# Side-chain chemistry at the interface of a minibinder and a response regulator

The site studied here, on a response regulator from Flavobacteriaceae, mixes exposed hydrophobic side chains with charged residues and backbone polar groups. A binder has to cover the nonpolar surface while leaving the polar groups either paired or in water.

Target sequence: MANRLHVVLADDDDDDRMIFEDAFNQVRIGHTLDMVDDGYALMQYLENATEFPDIIFLDLNMPGKSGKECLKEIRADPKFREVAVAIYSTSASATDLEDTFIAGANIYVKKPSDFLELKKILAHILSISKLYVTDGLNRNNFMMSFLEGPKVRTPKSAIVLPLDIPPDVRLN

Starting 65-residue helical minibinder: SEELRRKAEEIVERLRGFILAQKDPEEIYAALRQRVDRVVRENPGIDAEALARTAFRLAQALIRQ

The two are predicted to dock like this:
């Protein structure tokens, strides 16, 4: 129960889904991975879910219903308030960064070209997301994840969630 | 609004050292989003998209200097 992390990948590229699944299985941090191949399938998955995912990795460039459209629909629905959304895109244009930020994405990941880098990024994000999703933006839980995080170099494309100065500032 | 802009400025100012040291848009993105979400949670009724937009653009302006 305490280590249960449900992950969804929405990506229309068969190779990207396969590579992501392989990395997910090798890092062994998440509990389950479900994959959908387009934005309509993602929204149907969410509407039919009895247990919502903790984090969605969301490709922007899906035909039909785009990742940005899915993000807006997810954030418009209070049922999915606690679902974290990590954008998972081949590019990080200024426009895509701004639009997804405003719409409420939690994390932006530029798809790495190297499998080892993908594993490092996934391990990092899933470790943080387990605590981030469980308690939202609770600084105490986030600090625990950060303090116990990697003692090694962070990959260039990795997302690091910096914390405020420790809230030993007595202000709980 | 003026209050909203002030809150956005505070968010970016608290991250100033991190923003200037990192210079990586993706890392700044996550840190900034986290603080925006915190302010939205603490201030019911605030225009969340306007706060996010203002904070993002202030951070961009800081990076460009």
């Amino acid at each position: 129960m305490a280590n249960r992390l449900h992950v969804v990948l929405a990506d229309d590229d068969d190779d990207d889904r396969m590579i992501f699944e392989d990395a997910f299985n090798q890092v062994r941090i998440g509990h389950t991975l479900d994959m959908v191949d387009d934005g309509y399938a993602l929204m149907q998955y969410l509407e039919n879910a009895t247990e919502f995912p903790d984090i969605i990795f969301l490709d922007l460039n899906m035909p039909g219903k785009s990742g940005k459209e899915c993000l807006k629909e997810i954030r418009a629905d209070p049922k999915f308030r606690e679902v974290a959304v990590a954008i998972y895109s081949t590019s990080a244009s200024a426009t895509d960064l701004e639009d997804t930020f405003i719409a409420g994405a939690n994390i932006y990941v530029k798809k790495p070209s190297d499998f080892l880098e993908l594993k490092k990024i996934l391990a990092h994000i899933l470790s943080i997301s387990k605590l981030y999703v469980t308690d939202g933006l609770n600084r105490n839980n986030f600090m625990m994840s950060f303090l116990e995080g990697p003692k090694v170099r962070t990959p260039k494309s990795a997302i690091v969630l910096p914390l405020d100065i420790p809230p030993d500032v007595r202000l709980n | 609004s003026e209050e909203l802009r002030r809150k956005a400025e505070e968010i970016v100012e608290r991250l100033r050292g991190f923003i200037l040291a990192q210079k990586d848009p993706e890392e700044i993105y996550a840190a900034l989003r986290q603080r925006v979400d915190r302010v939205v949670r603490e201030n019911p009724g605030i225009d969340a998209e306007a706060l996010a937009r203002t904070a993002f653009r202030l951070a961009q302006a800081l990076i460009r200097q």

All structures and binding outcomes below are computed predictions, not measurements.

Initially, binder Tyr29, Leu32, Arg33 and Val36 on helix 2 join Ala52 and Phe56 on helix 3 around target Phe101. Each mutant is made from, and compared with, the best design so far, called the reference. Residues belong to the binder unless assigned to the target.

## The Phe101 face and its margins

Arg14Val, Leu32Trp, Arg33Tyr and Phe56Trp together give much lower predicted affinity. Arg14, on helix 1, has no stable contact, but the other three original residues all touch target Phe101. The mutant cannot be placed reliably. Bulky rings may crowd this face, although their effects cannot be separated.

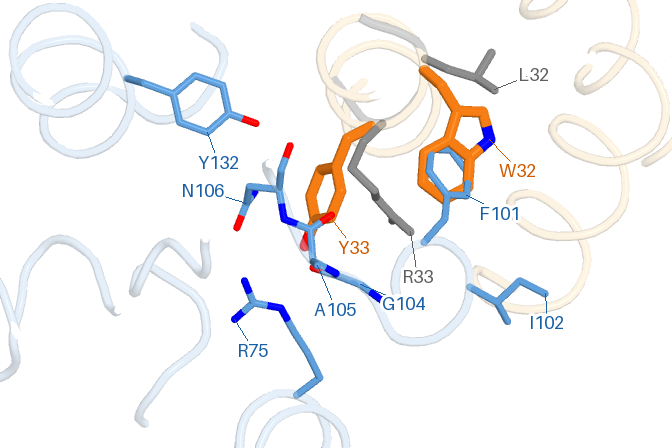
Arg33Tyr and Leu32Trp are overlaid on the reference pose near target Phe101 and Asn106, with old side chains gray, new ones orange and target residues blue. Only one of the repeated predictions is pictured each time, with dashes for its possible hydrogen bonds; the text follows the consensus of the predictions, so the two can differ.

With Asp37Glu, the modelled interface deteriorates. Asp37, on helix 2, grazes target Asn106, whereas glutamate finds no lasting partner and the binder shifts. Charge is conserved, so length may matter, but so marginal a contact explains little.

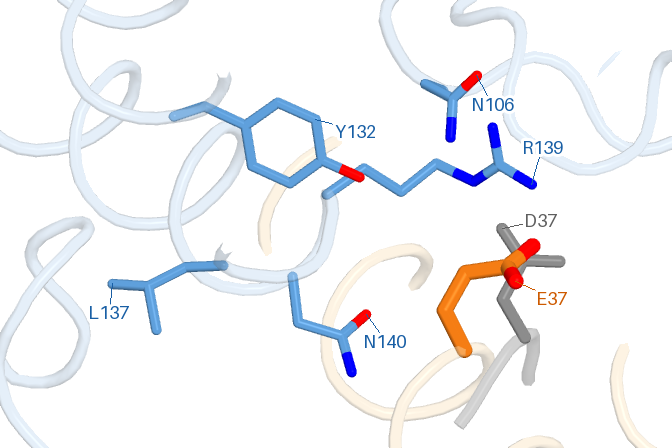
Asp37Glu is shown with target Asn106, Tyr132 and Arg139.

Predicted affinity is far lower for the helix 2 mutant Tyr29Leu, Asp37Ser, Arg38His and Arg41Gly, whose placement is uncertain. Tyr29 lies against target Leu97, Phe101, Ala105, Ile107 and Tyr108 and hydrogen-bonds to target Thr100 and the Phe101 backbone. The other positions make little contact, so losing the ring is the likeliest cause.

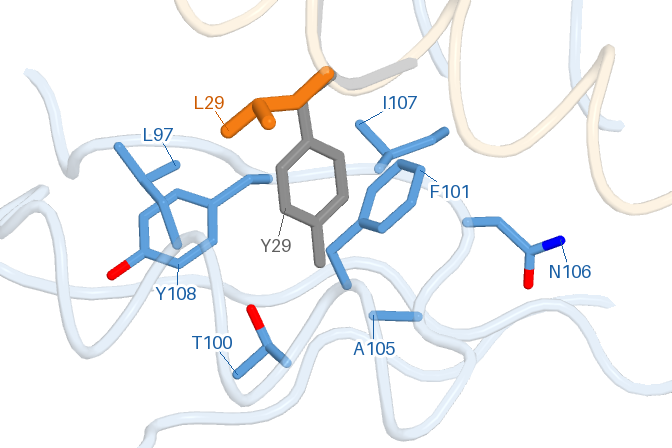
Tyr29Leu is overlaid on the reference pose among target Leu97, Thr100, Phe101 and Tyr108.

Combining Arg33Tyr, Arg41Lys and Phe56Val makes the modelled interface deteriorate severely, leaving no dependable binding mode. Arg33 normally hydrogen-bonds to the backbone of target Phe101, while Phe56 covers target Leu97, Glu98 and Phe101. Tyrosine may not reproduce that bond, and valine probably lacks the reach of phenylalanine.

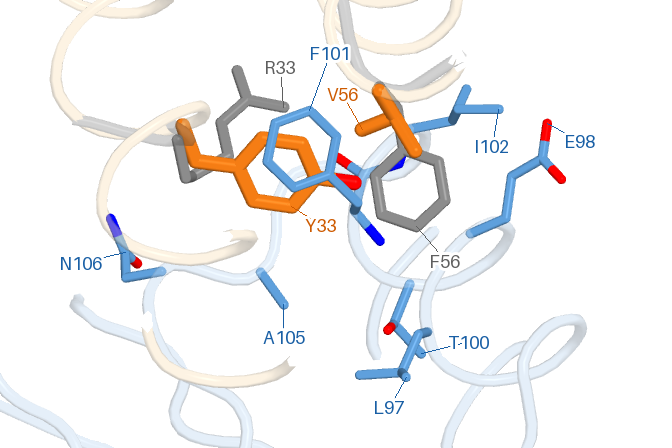
Arg33Tyr and Phe56Val are superimposed on the reference pose beside target Leu97, Glu98 and Phe101.

Arg53Pro alone yields much lower predicted affinity. Arg53 rests against target Ile102, and the mutant has no well-defined position. Proline lacks a backbone amide hydrogen and plausibly distorts helix 3 where it meets the target.

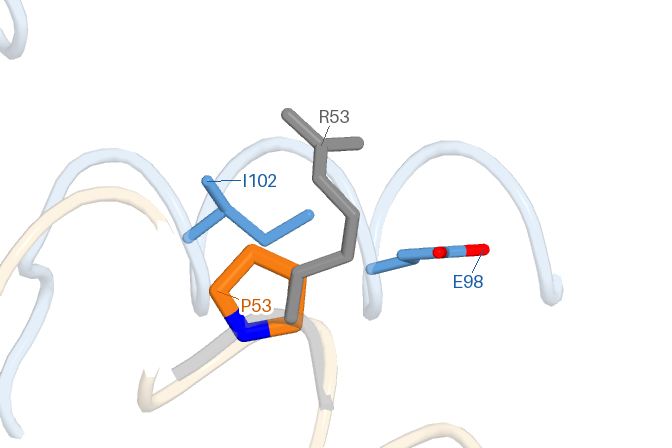
Arg53Pro is overlaid on the reference pose near target Glu98 and Ile102.

The modelled interface also deteriorates sharply with Gln34Phe. Gln34, on helix 2, contacts target Phe142, yet offering this aromatic neighbor a second ring produces no credible complex. The position may prefer a smaller, polar residue.

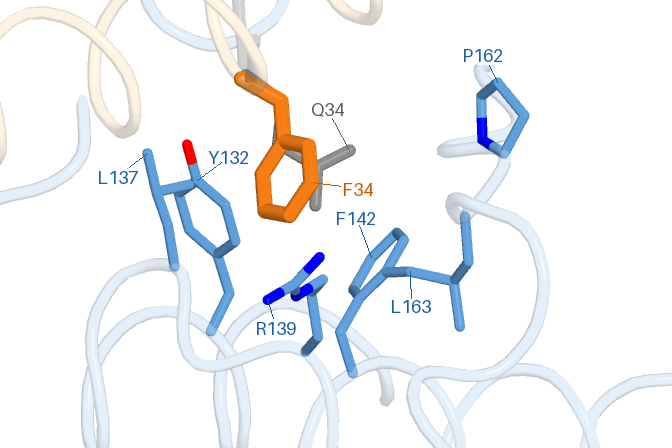
Gln34Phe is shown with target Leu137, Phe142 and Pro162.

For Tyr29Arg, Ala31Val and Arg38Val, predicted affinity is far lower and the docking unresolved. Ala31 has no regular partner and Arg38 only brushes target Arg139. Suspicion therefore falls on Tyr29Arg, which would bring a charge into largely nonpolar surroundings.

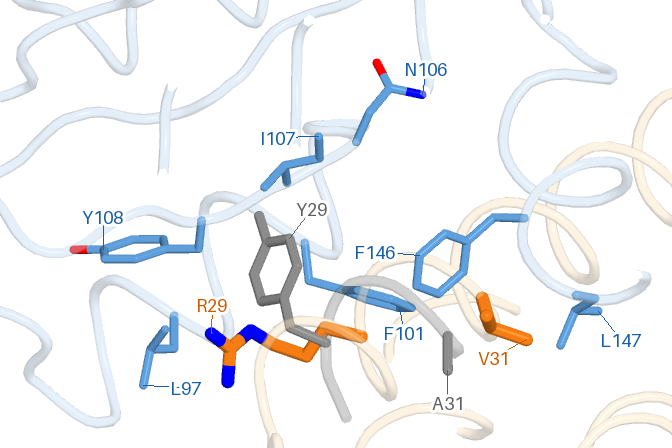
Tyr29Arg and Ala31Val appear with target Phe101, Tyr108 and Leu147.

## The start of helix 2 and its surroundings

Glu27Pro gives much higher predicted affinity, and this mutant becomes the reference. Glu27 lightly touches target Thr154 and Val160. Proline just reaches target Leu147, but the binder shifts and Pro25 settles against target Leu97. Proline is often tolerated in a helix's first turn, and the gain may reflect repositioning or removal of the charge more than direct contact.

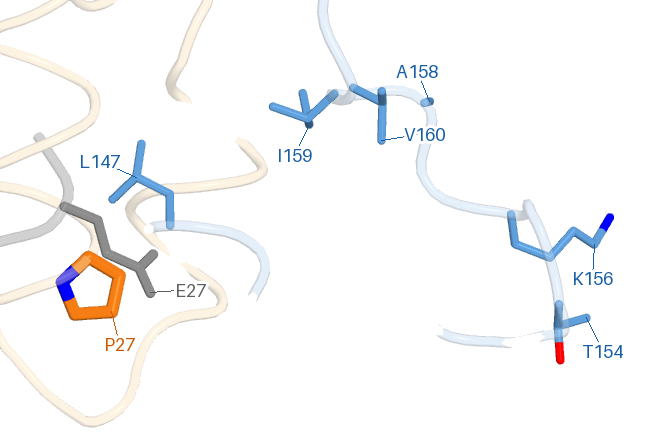
Glu27Pro is shown with target Leu147, Thr154 and Val160.

With Ala21Glu, Gln22Tyr, Tyr29Phe and Ala31Pro, the modelled interface improves, and all four are carried forward. Phe29 keeps the ring's packing without tyrosine's hydrogen bonds, suggesting that they are dispensable. Position 31 exchanges a faint contact with target Leu147 for packing against target Met143, while the shifted binder loses the Pro25 packing. Positions 21 and 22, on helix 1, remain unengaged. No mutation can be credited individually.

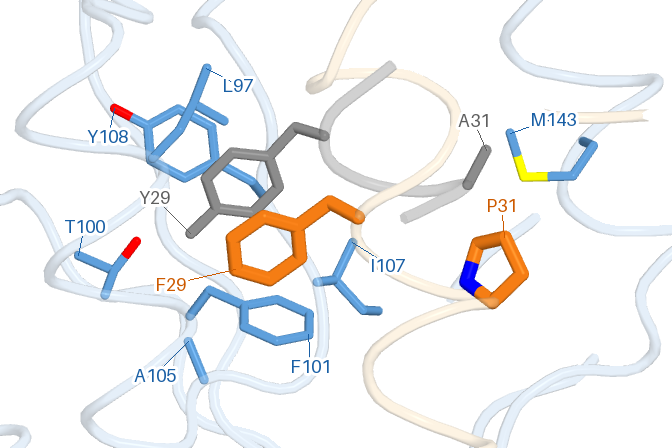
Tyr29Phe and Ala31Pro appear with target Thr100, Phe101, Tyr108 and Met143.

Predicted affinity is far lower with Phe29Met alone. Methionine still meets target Leu97, Phe101, Ile107 and Tyr108 but loses target Thr100, Ala105 and Asn106. The binder moves, and Val36 parts from target Phe101. Hydrophobicity appears insufficient here without a broad, rigid ring.

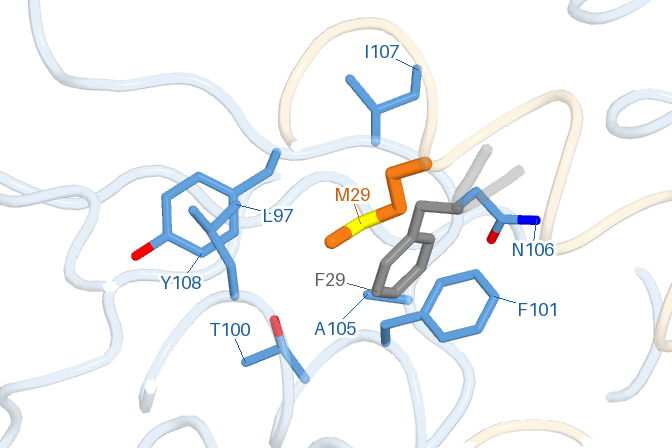
Phe29Met is shown among target Thr100, Phe101, Ala105 and Tyr108.

Tyr22Val, Phe29Met and Arg53Val cause the modelled interface to deteriorate greatly, with no trustworthy placement. Tyr22 has no persistent contact, and Arg53 lies against target Ile102. Because Phe29Met is damaging by itself, the result says little about either valine.

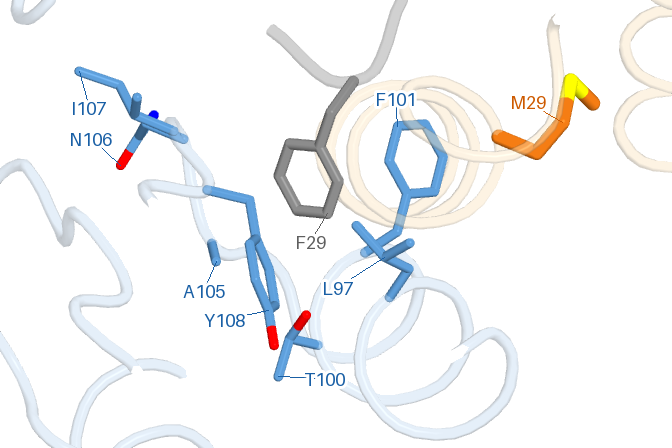
Phe29Met is superimposed on the reference pose near target Leu97, Phe101 and Ile107.

The mutant carrying Arg14Pro, Leu32Phe, Arg41Asn and Glu49Asp has much lower predicted affinity and an undetermined orientation. In the reference, Leu32 contacts target Phe101 and Glu49 contacts target Ile102, while both arginines are free. Crowding at 32, shorter reach at 49 or a proline within helix 1 could each contribute.

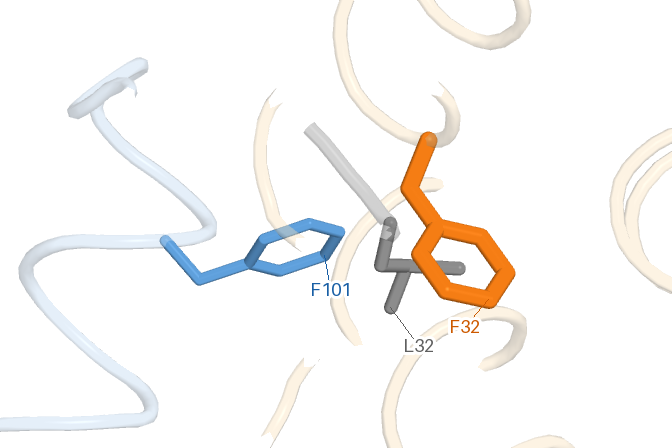
Leu32Phe is shown beside target Phe101.

## The target's Val160 loop and neighboring surfaces

Phe18Leu, Pro27Ala and Gln34Glu give higher predicted affinity and all enter the reference. As the binder shifts, position 18 on helix 1 moves from target Leu147 to target Val160 and Ile165. Position 34 trades a glancing contact with target Leu137 for packing against target Pro162. Ala27 forms a backbone-to-backbone hydrogen bond with target Val160, possibly through the amide hydrogen that proline lacks. Tyr22 and Pro31 also gather around that valine, and Glu26 bonds to the backbone of target Lys110. The gain belongs to the combination.

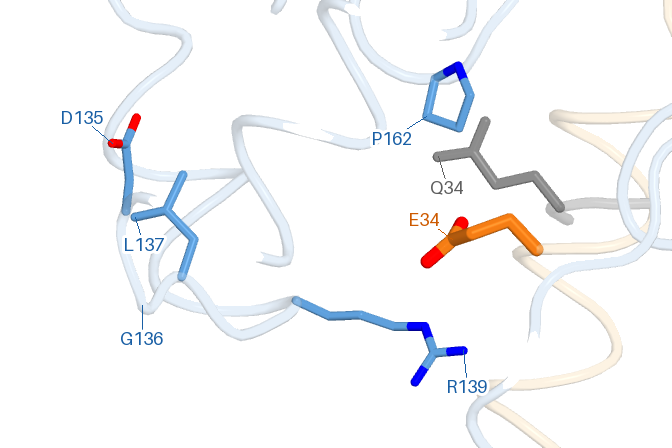
Gln34Glu is shown with target Leu137, Arg139 and Pro162.

Ala27Val leaves predicted affinity essentially unchanged and is not retained. Valine preserves the backbone bond to target Val160 and adds packing against it, without evident benefit.

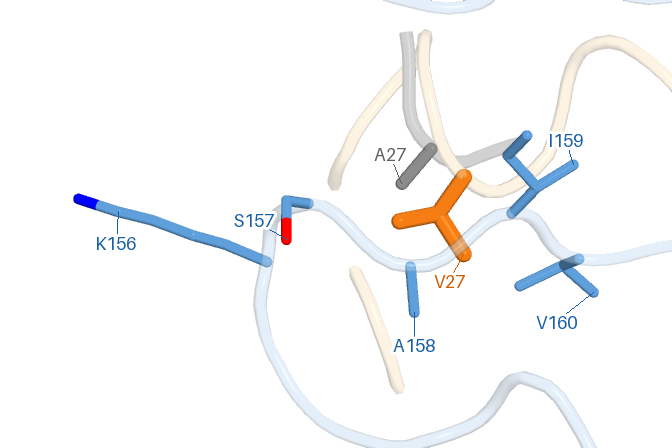
Ala27Val appears beside target Ala158, Ile159 and Val160.

With Ala27Glu, Phe29Met, Pro31Glu and Glu34Tyr, the modelled interface deteriorates markedly and the binder docks differently. Positions 27, 31 and 34 leave target Val160, Ile165 and Pro162. Glu27 now meets target His124, Ile128 and Phe146, Glu31 meets target Phe142 and Met143, and Tyr34 meets target Arg139. Met29 loses target Leu97. The new carboxylates probably suit the nonpolar loop poorly, although Phe29Met could account for much of the loss.

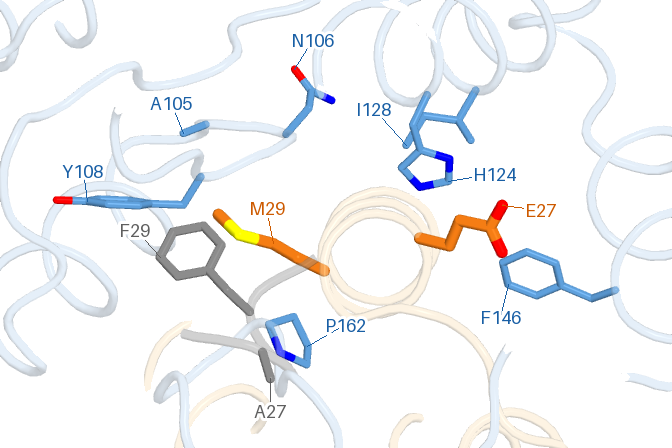
Phe29Met and Ala27Glu are shown with target Tyr108, His124, Ile128 and Phe146.

Predicted affinity is about the same for Pro25Leu, Ala27Val and Arg53Ser, so the reference stands. Position 25 still skims target Leu97, and Val27 contacts target Val160 without the backbone bond. Glu26 gains target Ala92 and Leu97, while Pro31 loses target Ile165. Ser53 maintains contact with target Ile102, suggesting that Arg53Pro suffers from its proline more than from losing arginine.

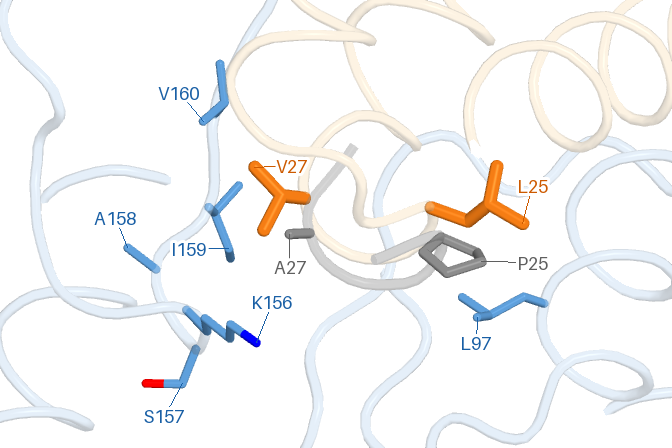
Ala27Val and Pro25Leu appear with target Leu97, Ile159 and Val160.

Glu26Ser, Phe29Ser and Glu49Arg result in far lower predicted affinity. Ser26 loses the bond to target Lys110, and Ser29 scarcely reaches target Phe101 and Tyr108, while Arg49 still contacts target Ile102. The binder shifts, detaching Leu18 and Ala27 from the target loop. Vacating the ring's space is a likely contributor.

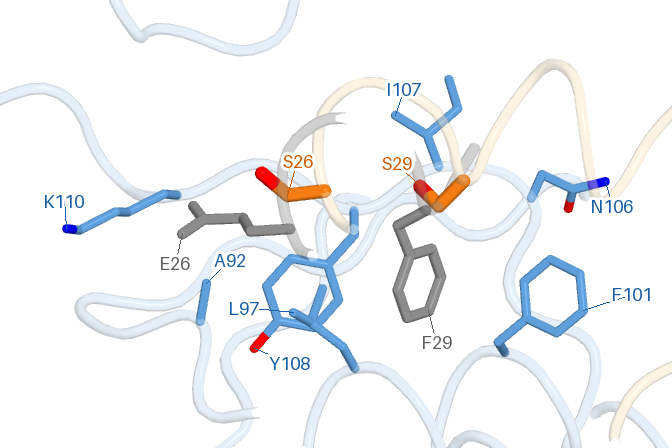
Phe29Ser and Glu26Ser are shown with target Phe101, Tyr108 and Lys110.

The modelled interface deteriorates with Arg14Gln, Tyr22Ser, Arg35Gln and Arg41Trp. The glutamines lose the hydrogen bonds that Arg14 and Arg35 make to the backbone of target Asn172 and Arg170, respectively. Ser22 loses target Val160, as do Leu18, Ala27 and Pro31 in the shifted complex. Trp41 contacts target Met143 and removes a like-charge approach to target Arg139, but any benefit appears outweighed.

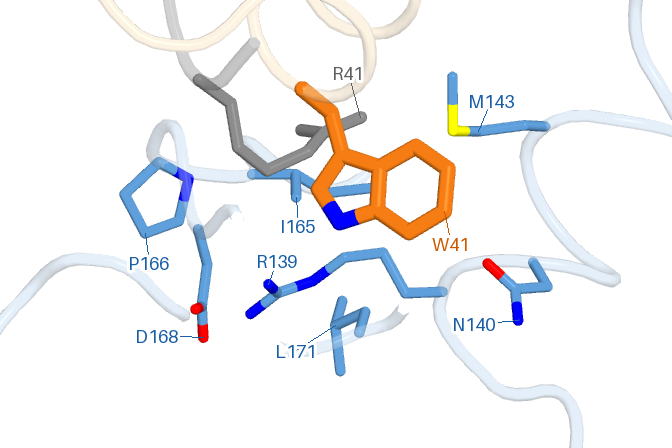
Arg41Trp is shown with target Arg139, Met143 and Ile165.

## The interface as a whole

The best design carries Phe18Leu, Ala21Glu, Gln22Tyr, Glu27Ala, Tyr29Phe, Ala31Pro and Gln34Glu, and its predicted affinity is much higher than that of the starting binder.

Its sequence: SEELRRKAEEIVERLRGLILEYKDPEAIFAPLRERVDRVVRENPGIDAEALARTAFRLAQALIRQ

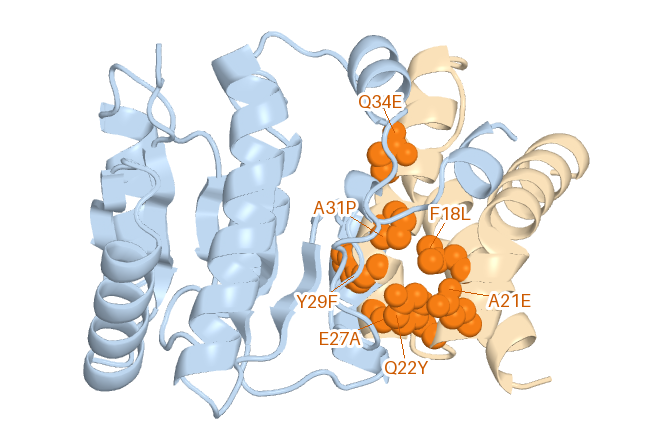
The whole complex is shown with the target pale blue, the binder pale orange and side chains that differ from the start as orange spheres.

The predictions favor an aromatic ring at binder position 29, set against target Leu97, Phe101, Ile107 and Tyr108. Phenylalanine or tyrosine serves, whereas methionine alone, and combinations containing leucine, arginine or serine, fare poorly. Nonpolar Leu32, Val36, Ala52 and Phe56 enclose target Phe101, with Arg33 bonding to its backbone and Arg57 forming a salt bridge to target Glu98.

At the target's Val160 loop, the models favor packing from Leu18, Tyr22 and Pro31, with a compact nonpolar residue at 27 in place of glutamate. Glu26, Arg14 and Arg35 add hydrogen bonds to the target backbone. The predictions argue against proline at 53, phenylalanine at 34 and glutamate at 37. Less directly, since the evidence comes from combinations, they also discourage aromatic rings at 32 or 33 and resizing Phe56.